The site to be covered on this bacterial PadR-family transcription regulator (its N-terminal domain-containing protein) poses a problem of mixed chemistry. Tyrosines and a methionine offer surfaces to pack against, glycines leave backbone exposed, and polar and charged groups need partners to replace the water a binder displaces.

Target sequence: MGKKVEPLTESYFYILLCLANGPNHGYGIMQRTKELSAGEVKIGSGTMYGATGNMTKKGWIVESKGSTEDSDRRRMYELTEEGREILDTEIRRLRRLLADAEEVLEGK

Starting binder, a 68-residue minibinder: MTAFERRALRAFLKLSKEEQEYAIFLLYERAWTFDDLMAKVPPGSRDARSYRRSRRKVFRLIAIFEAQ

A model of the two together, with the target as the first chain:
């Protein structure tokens, strides 16, 4: 009873997904999300700011170590091991939901 | 609005939609820089108060741009 894992928002899901295969910066994540979702999902700049801050605090992503010079510094993010597990768990949940829907709608 | 904010808004409105989105993104990145700087100094210090003030100015500009 009382499951503790809540579904990800679409923004959180796409942020994790866009980092699954390597580091990326915030604007790159915003653009990739638009591409992957065929424009259906758009992460606003304010949402990106808040989400990456929260996900960093939760230990799901980390800021990559880069140049410390202000002129060259860009915020790059990487998935942590915990972040990858969160993403994998959500994918399993979505697969289950899809399978259930197909069973009801097609198995009739 | 300050005279500076008025000038900034006029420049912002001449940008394309994509350029406007990027400009707002860069403002959020600058706000984050002040968060980082505040974390490196004692809470309540003169430097912390200065960084907080600068951050507030950035968010005022974001609010102005996003209201368009």
């Amino acid at each position: 009873m009382g499951k503790k894992v809540e579904p990800l928002t679409e923004s959180y899901f796409y942020i994790l997904l866009c980092l699954a295969n390597g580091p990326n910066h915030g604007y790159g994540i915003m653009q990739r999300t638009k591409e992957l979702s065929a424009g259906e999902v758009k992460i606003g700049s304010g949402t990106m700011y808040g989400a990456t801050g929260n996900m960093t605090k939760k230990g799901w992503i980390v800021e990559s170590k880069g140049s410390t010079e202000d002129s060259d510094r860009r915020r790059m993010y990487e998935l942590t091991e915990e972040g990858r597990e969160i993403l994998d768990t959500e994918i399993r949940r979505l697969r289950r939901l899809l399978a259930d829907a197909e069973e009801v709608l097609e198995g009739k | 609005m300050t005279a500076f904010e008025r000038r900034a808004l006029r420049a912002f409105l001449k940008l394309s939609k994509e350029e406007q989105e990027y400009a707002i993104f860069l403002l959020y990145e600058r706000a984050w820089t002040f968060d980082d700087l505040m974390a490196k100094v004692p809470p309540g210090s003169r430097d912390a108060r200065s960084y907080r003030r600068s951050r507030r100015k950035v968010f005022r500009l974001i609010a102005i741009f996003e209201a368009q």

Structures and outcomes here are computed rather than measured, with each edit's effect inferred from the modelled interface.

The binder starts with helix 2 lying across the site. Its E21, Y22 and F25 gather around the target's Y27, while Y28 and W32 rest against the target helix bearing S45, G46 and Y49. Binder E29 and D36 meet the target's loop residue R75, and R55 and F59 reach Y49 from helix 3. All edits are to the binder.

## Trial 1: E21I and F59T

E21I with F59T ranks far lower than the start. E21 packs against the target's Y27 and M30 and forms a salt bridge with K34, while F59 rests on Y49. Isoleucine cannot pair with lysine, and threonine has no ring. Either loss could matter, but the variant has no reliable placement from which to judge.

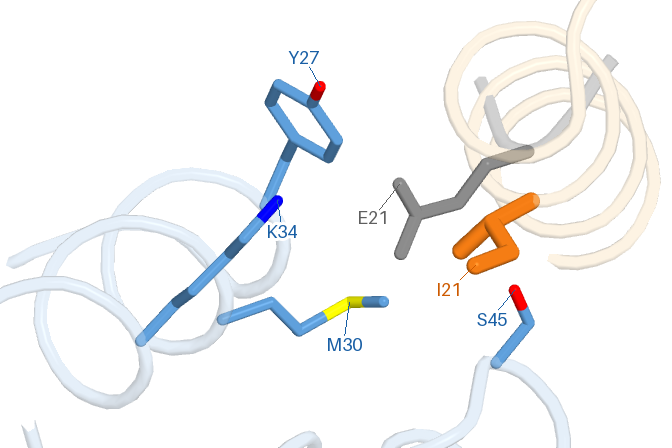
E21I beside target Y27, M30, K34 and S45, with the old side chain gray, the new one orange and target residues blue. Dashes in these pictures mark polar contacts in a single prediction; the text follows the consensus of the predictions, so the two can differ.

## Trial 2: Y22H and E29W

With Y22H and E29W, computed binding goes down sharply, and the binder's position becomes uncertain. Histidine offers the target's Y27 a smaller, more polar ring than Y22 does. Tryptophan replaces an acid lying against the target's R75 with neutral bulk, plausibly a poorer match.

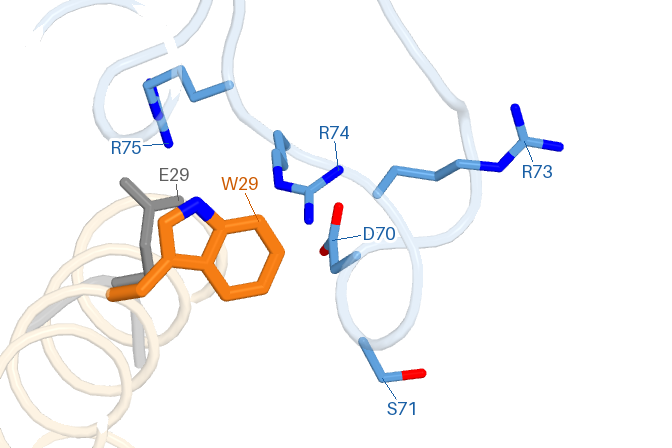
E29W near target D70, S71, R73, R74 and R75.

## Trial 3: Y22I and F25L

Y22I and F25L together are predicted to be strongly deleterious. Both original rings touch the target's Y27, and F25 also covers G26 and M30. The replacements remain hydrophobic but lack flat faces, so shape may matter here, although no dependable complex emerges to show it.

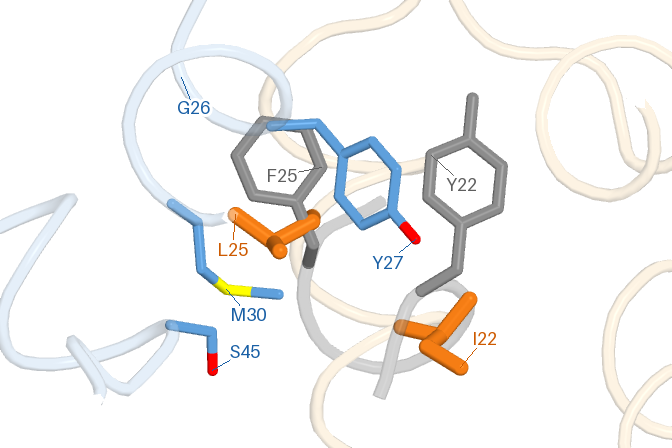
F25L and Y22I with target G26, Y27, M30 and S45.

## Trial 4: Y28L and T33V

Predicted binding is reduced by Y28L with T33V. Y28 spans the target's S45, G46 and Y49, whereas T33 only grazes R75. Leucine shortens the reach at one position and valine removes a hydroxyl at the other. With the docking uncertain, their effects cannot be separated.

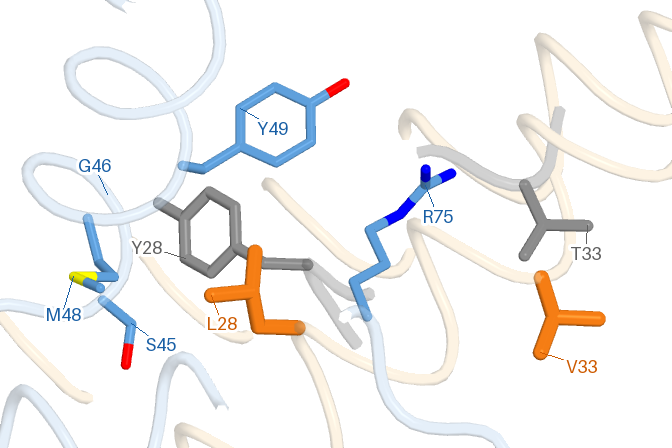
Y28L and T33V with target S45, G46, M48, Y49 and R75.

## Trial 5: Y28M

Y28M alone ranks far lower and leaves the binder without a settled position. Because the target's G46 has no side chain, a broad ring can lie close to the helix there. Flexible methionine probably cannot reproduce tyrosine's fit from S45 to Y49.

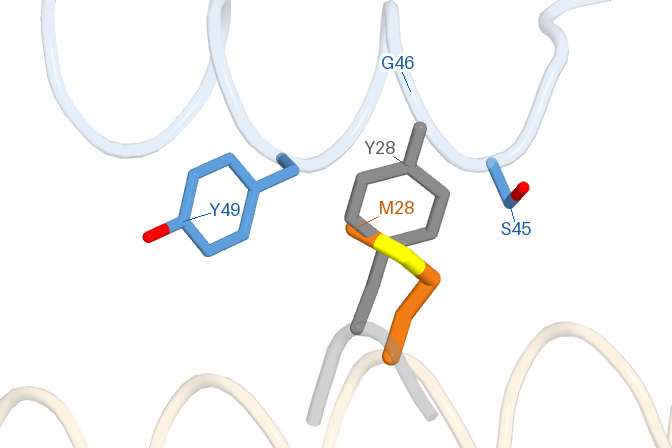
Y28M against target S45, G46 and Y49.

## Trial 6: I24L

I24L improves predicted binding and is carried forward as the best design so far. Either side chain, in helix 2, merely brushes the target's S45. The differences appear elsewhere: binder E21 gains hydrogen bonds to S45 through both its backbone and its side chain, while binder R55 loses its hydrogen bond to the target's Y49. Leucine suits helices better than the β-branched isoleucine and may let this stretch seat differently.

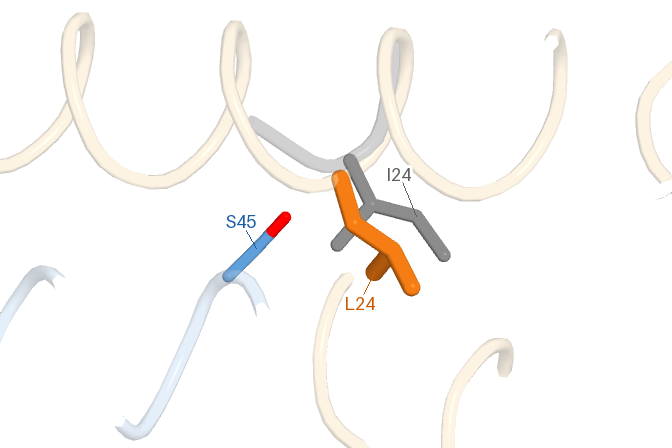
I24L next to target S45.

## Trial 7: F25L and E29Q

Predicted affinity decreases steeply when F25L and E29Q are added to the I24L design, and no trustworthy pose remains. Leucine removes the ring covering the target's G26, Y27 and M30. Glutamine keeps roughly glutamate's shape but lacks the charge for its salt bridge with the target's R75. Either could be responsible.

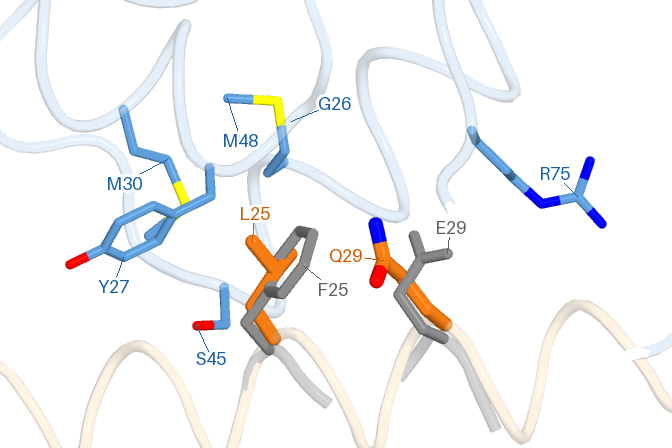
F25L and E29Q with target G26, Y27, M30, S45, M48 and R75.

## Trial 8: F59Y

F59Y ranks lower than the best design so far. Phenylalanine packs against the target's Y49, whereas tyrosine hydrogen-bonds to it instead. A new hydrogen bond need not be a gain: the hydroxyl must give up water, and the nonpolar packing it replaces may be worth more.

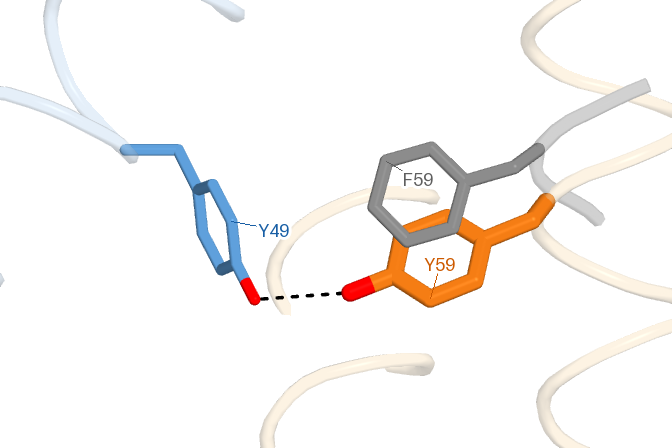
F59Y beside target Y49.

## Trial 9: E21R and L24F

The pair E21R and L24F is predicted to be highly deleterious, with no clear binding arrangement. E21 lies against the target's M30 and G44 and hydrogen-bonds to S45. Arginine reverses the charge and cannot accept hydrogen bonds as a carboxylate does, while phenylalanine at 24 may crowd the approach to S45.

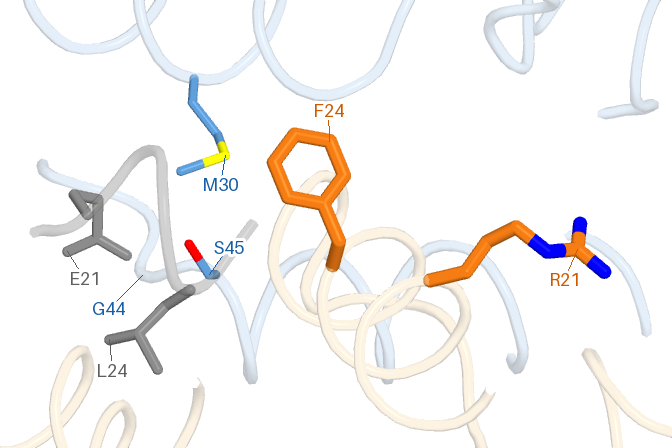
E21R and L24F, laid onto the earlier design's pose, with target M30, G44 and S45.

## Trial 10: E18W

After E18W, computed binding goes down a long way and the docking is unresolved. E18, in helix 2, makes only glancing contact with the target's Y27, so the contacts do not explain so large an effect. Added bulk or lost charge could be involved.

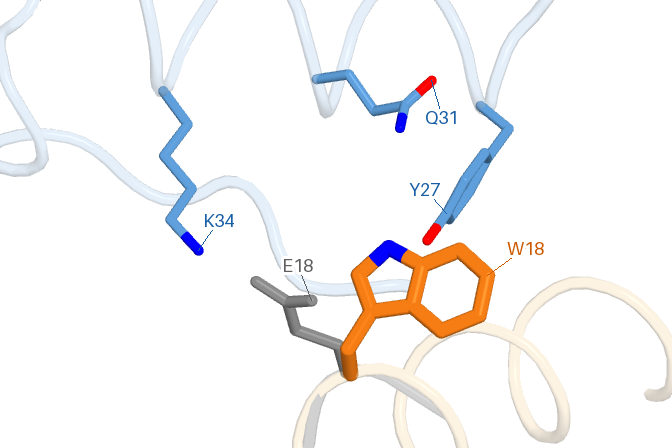
E18W, laid onto the earlier design's pose, with target Y27, Q31 and K34.

## Trial 11: L13R and W32R

L13R with W32R greatly improves predicted binding, and both edits join I24L in the best design so far. Position 13, in helix 1, has no lasting target contact before or after. R32 keeps tryptophan's packing against the target's Y49 and R75, and adds hydrogen bonds to T52 and the Y49 backbone. Binder T33 also gains a hydrogen bond to R75, and R55 regains its bond to Y49.

Arginine's long stem and polar tip seem suited to this mixed surface. That makes W32R the likelier contributor, but neither edit is tested alone.

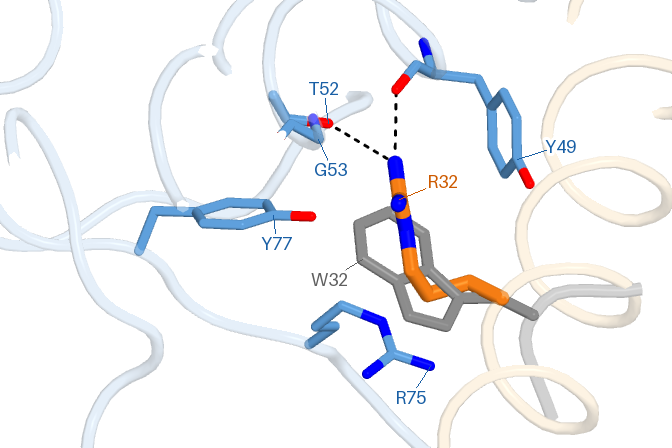
W32R among target Y49, T52, G53, R75 and Y77.

## Trial 12: E21D and F59Y

E21D with F59Y ranks far below the new best design. Aspartate keeps the charge and its own backbone's hydrogen bond to the target's S45, but loses the side-chain bonds to S45 and the packing on M30, presumably because it is shorter. Y59 again trades packing on the target's Y49 for a hydrogen bond, and R55 loses its bond there. Since F59Y was unfavorable alone in trial 8, both edits may contribute.

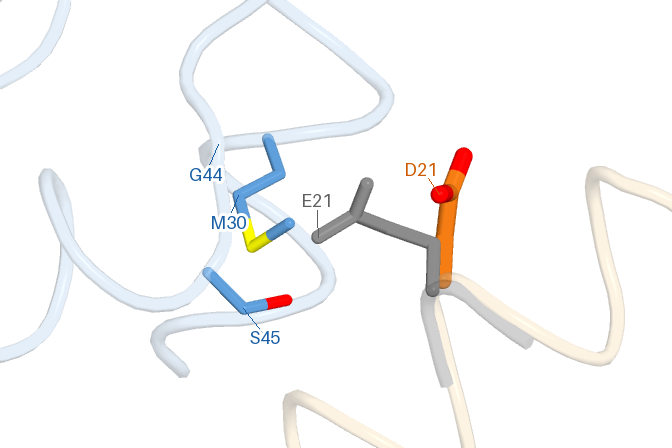
E21D with target M30, G44 and S45.

## Trial 13: L24A and Y28F

Predicted affinity decreases markedly with L24A and Y28F. A24 skims the target's M30 and S45, and F28 keeps S45 and Y49 but touches M48 in place of G46. Binder E21 gives up M30 and part of its hydrogen bonding to S45, gaining a salt bridge with K34, while binder A31 and D35 now pack against Y49. The helix appears to shift, and the new contacts seem not to compensate.

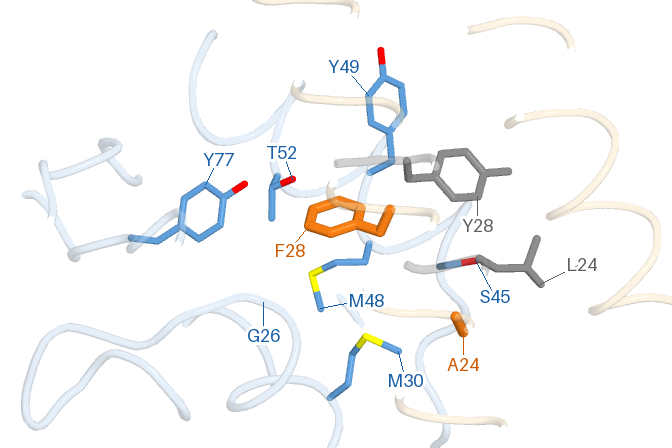
Y28F and L24A with target G26, M30, S45, M48, Y49, T52 and Y77.

## Trial 14: F59V

F59V reduces predicted binding. Valine makes no steady contact with the target, although binder E21 picks up packing on the target's G44. Together with trial 8, this suggests that position 59 needs both reach and a nonpolar end to pack on the target's Y49.

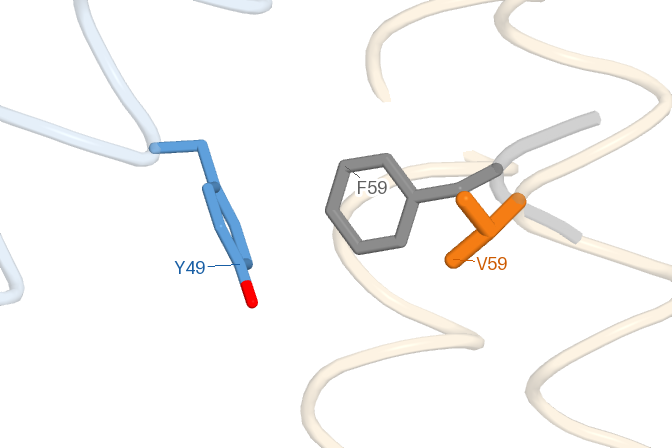
F59V near target Y49.

## Trial 15: Y22K and Y28L

Combining Y22K and Y28L sends computed binding far down. The edits remove the ring against the target's Y27 and the ring across S45, G46 and Y49. Neither lysine nor leucine offers a comparable flat surface, which may be why the binder cannot be placed with confidence.

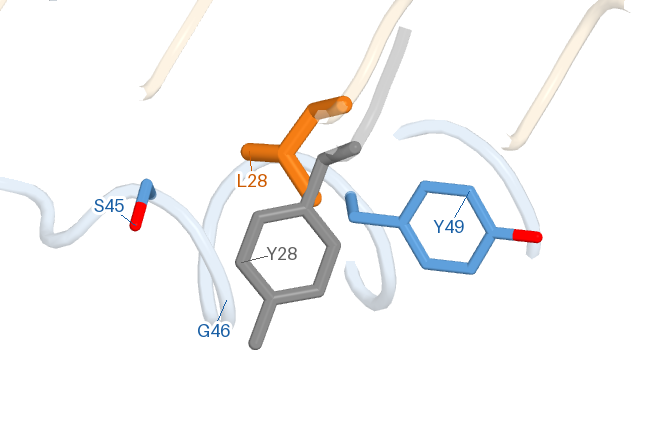
Y28L with target S45, G46 and Y49.

## Trial 16: Y28H and A31W

Y28H with A31W ranks much lower, again without a reliable pose. Histidine is smaller and more polar than the tyrosine covering the target's S45, G46 and Y49. A31 only just reaches Y49, but light contact does not guarantee room for tryptophan.

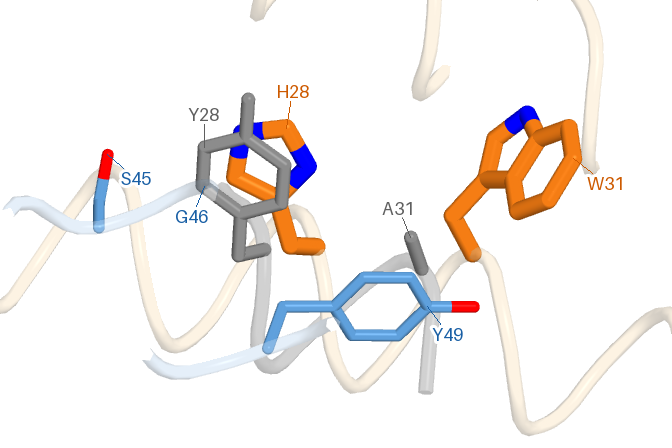
Y28H and A31W with target S45, G46 and Y49.

## Trial 17: Y28V and E29Y

Y28V and E29Y are predicted to be strongly deleterious together, and the complex is poorly defined. Valine is probably too short to span the target's S45 to Y49, and tyrosine cannot form E29's salt bridge with the target's R75.

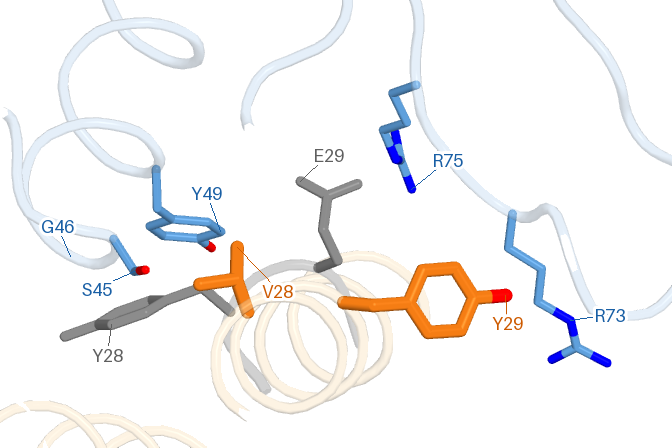
Y28V and E29Y with target S45, G46, Y49, R73 and R75.

## What the target wants

The best design overall comes from trial 11 and carries L13R, I24L and W32R. It ranks far higher than the start and has a confidently predicted interface.

Final sequence: MTAFERRALRAFRKLSKEEQEYALFLLYERARTFDDLMAKVPPGSRDARSYRRSRRKVFRLIAIFEAQ

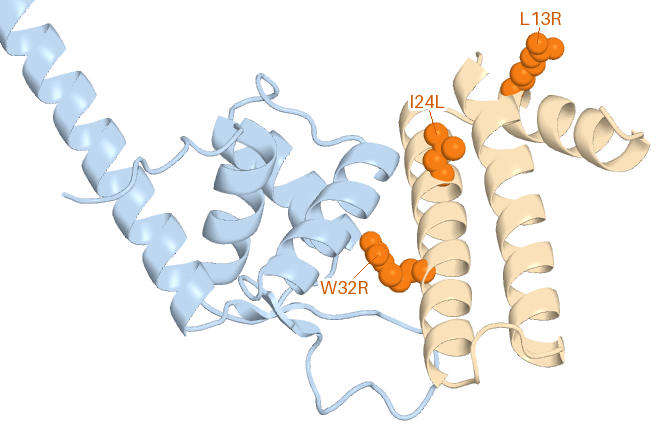
The final complex, with the target pale blue, the binder pale orange and side chains that differ from the start as orange spheres.

The predictions favor a row of aromatic residues on the binder: Y22 and F25 against the target's Y27 region, Y28 across S45, G46 and Y49, and F59 on Y49. Single edits support Y28 and F59 directly, while the case for Y22 and F25 rests on paired edits.

Around these rings, they favor polar groups with suitable reach. Binder E21 hydrogen-bonds to the target's S45, with leucine preferred to isoleucine nearby at 24. R32 combines packing with hydrogen bonds to the target's Y49 backbone and T52, and D35 and R55 also bond to Y49. The target's R75 is met by the acids E29 and D36 and the hydroxyl of T33, though D36 also sits near the like-charged target E63.

The predictions disfavor replacing those rings, adding a hydroxyl at 59 and placing tryptophan at 18. With less certainty, because the edits came in pairs, they also argue against shortening E21, removing the charge at 21 or 29, and adding bulk at 24 or 31.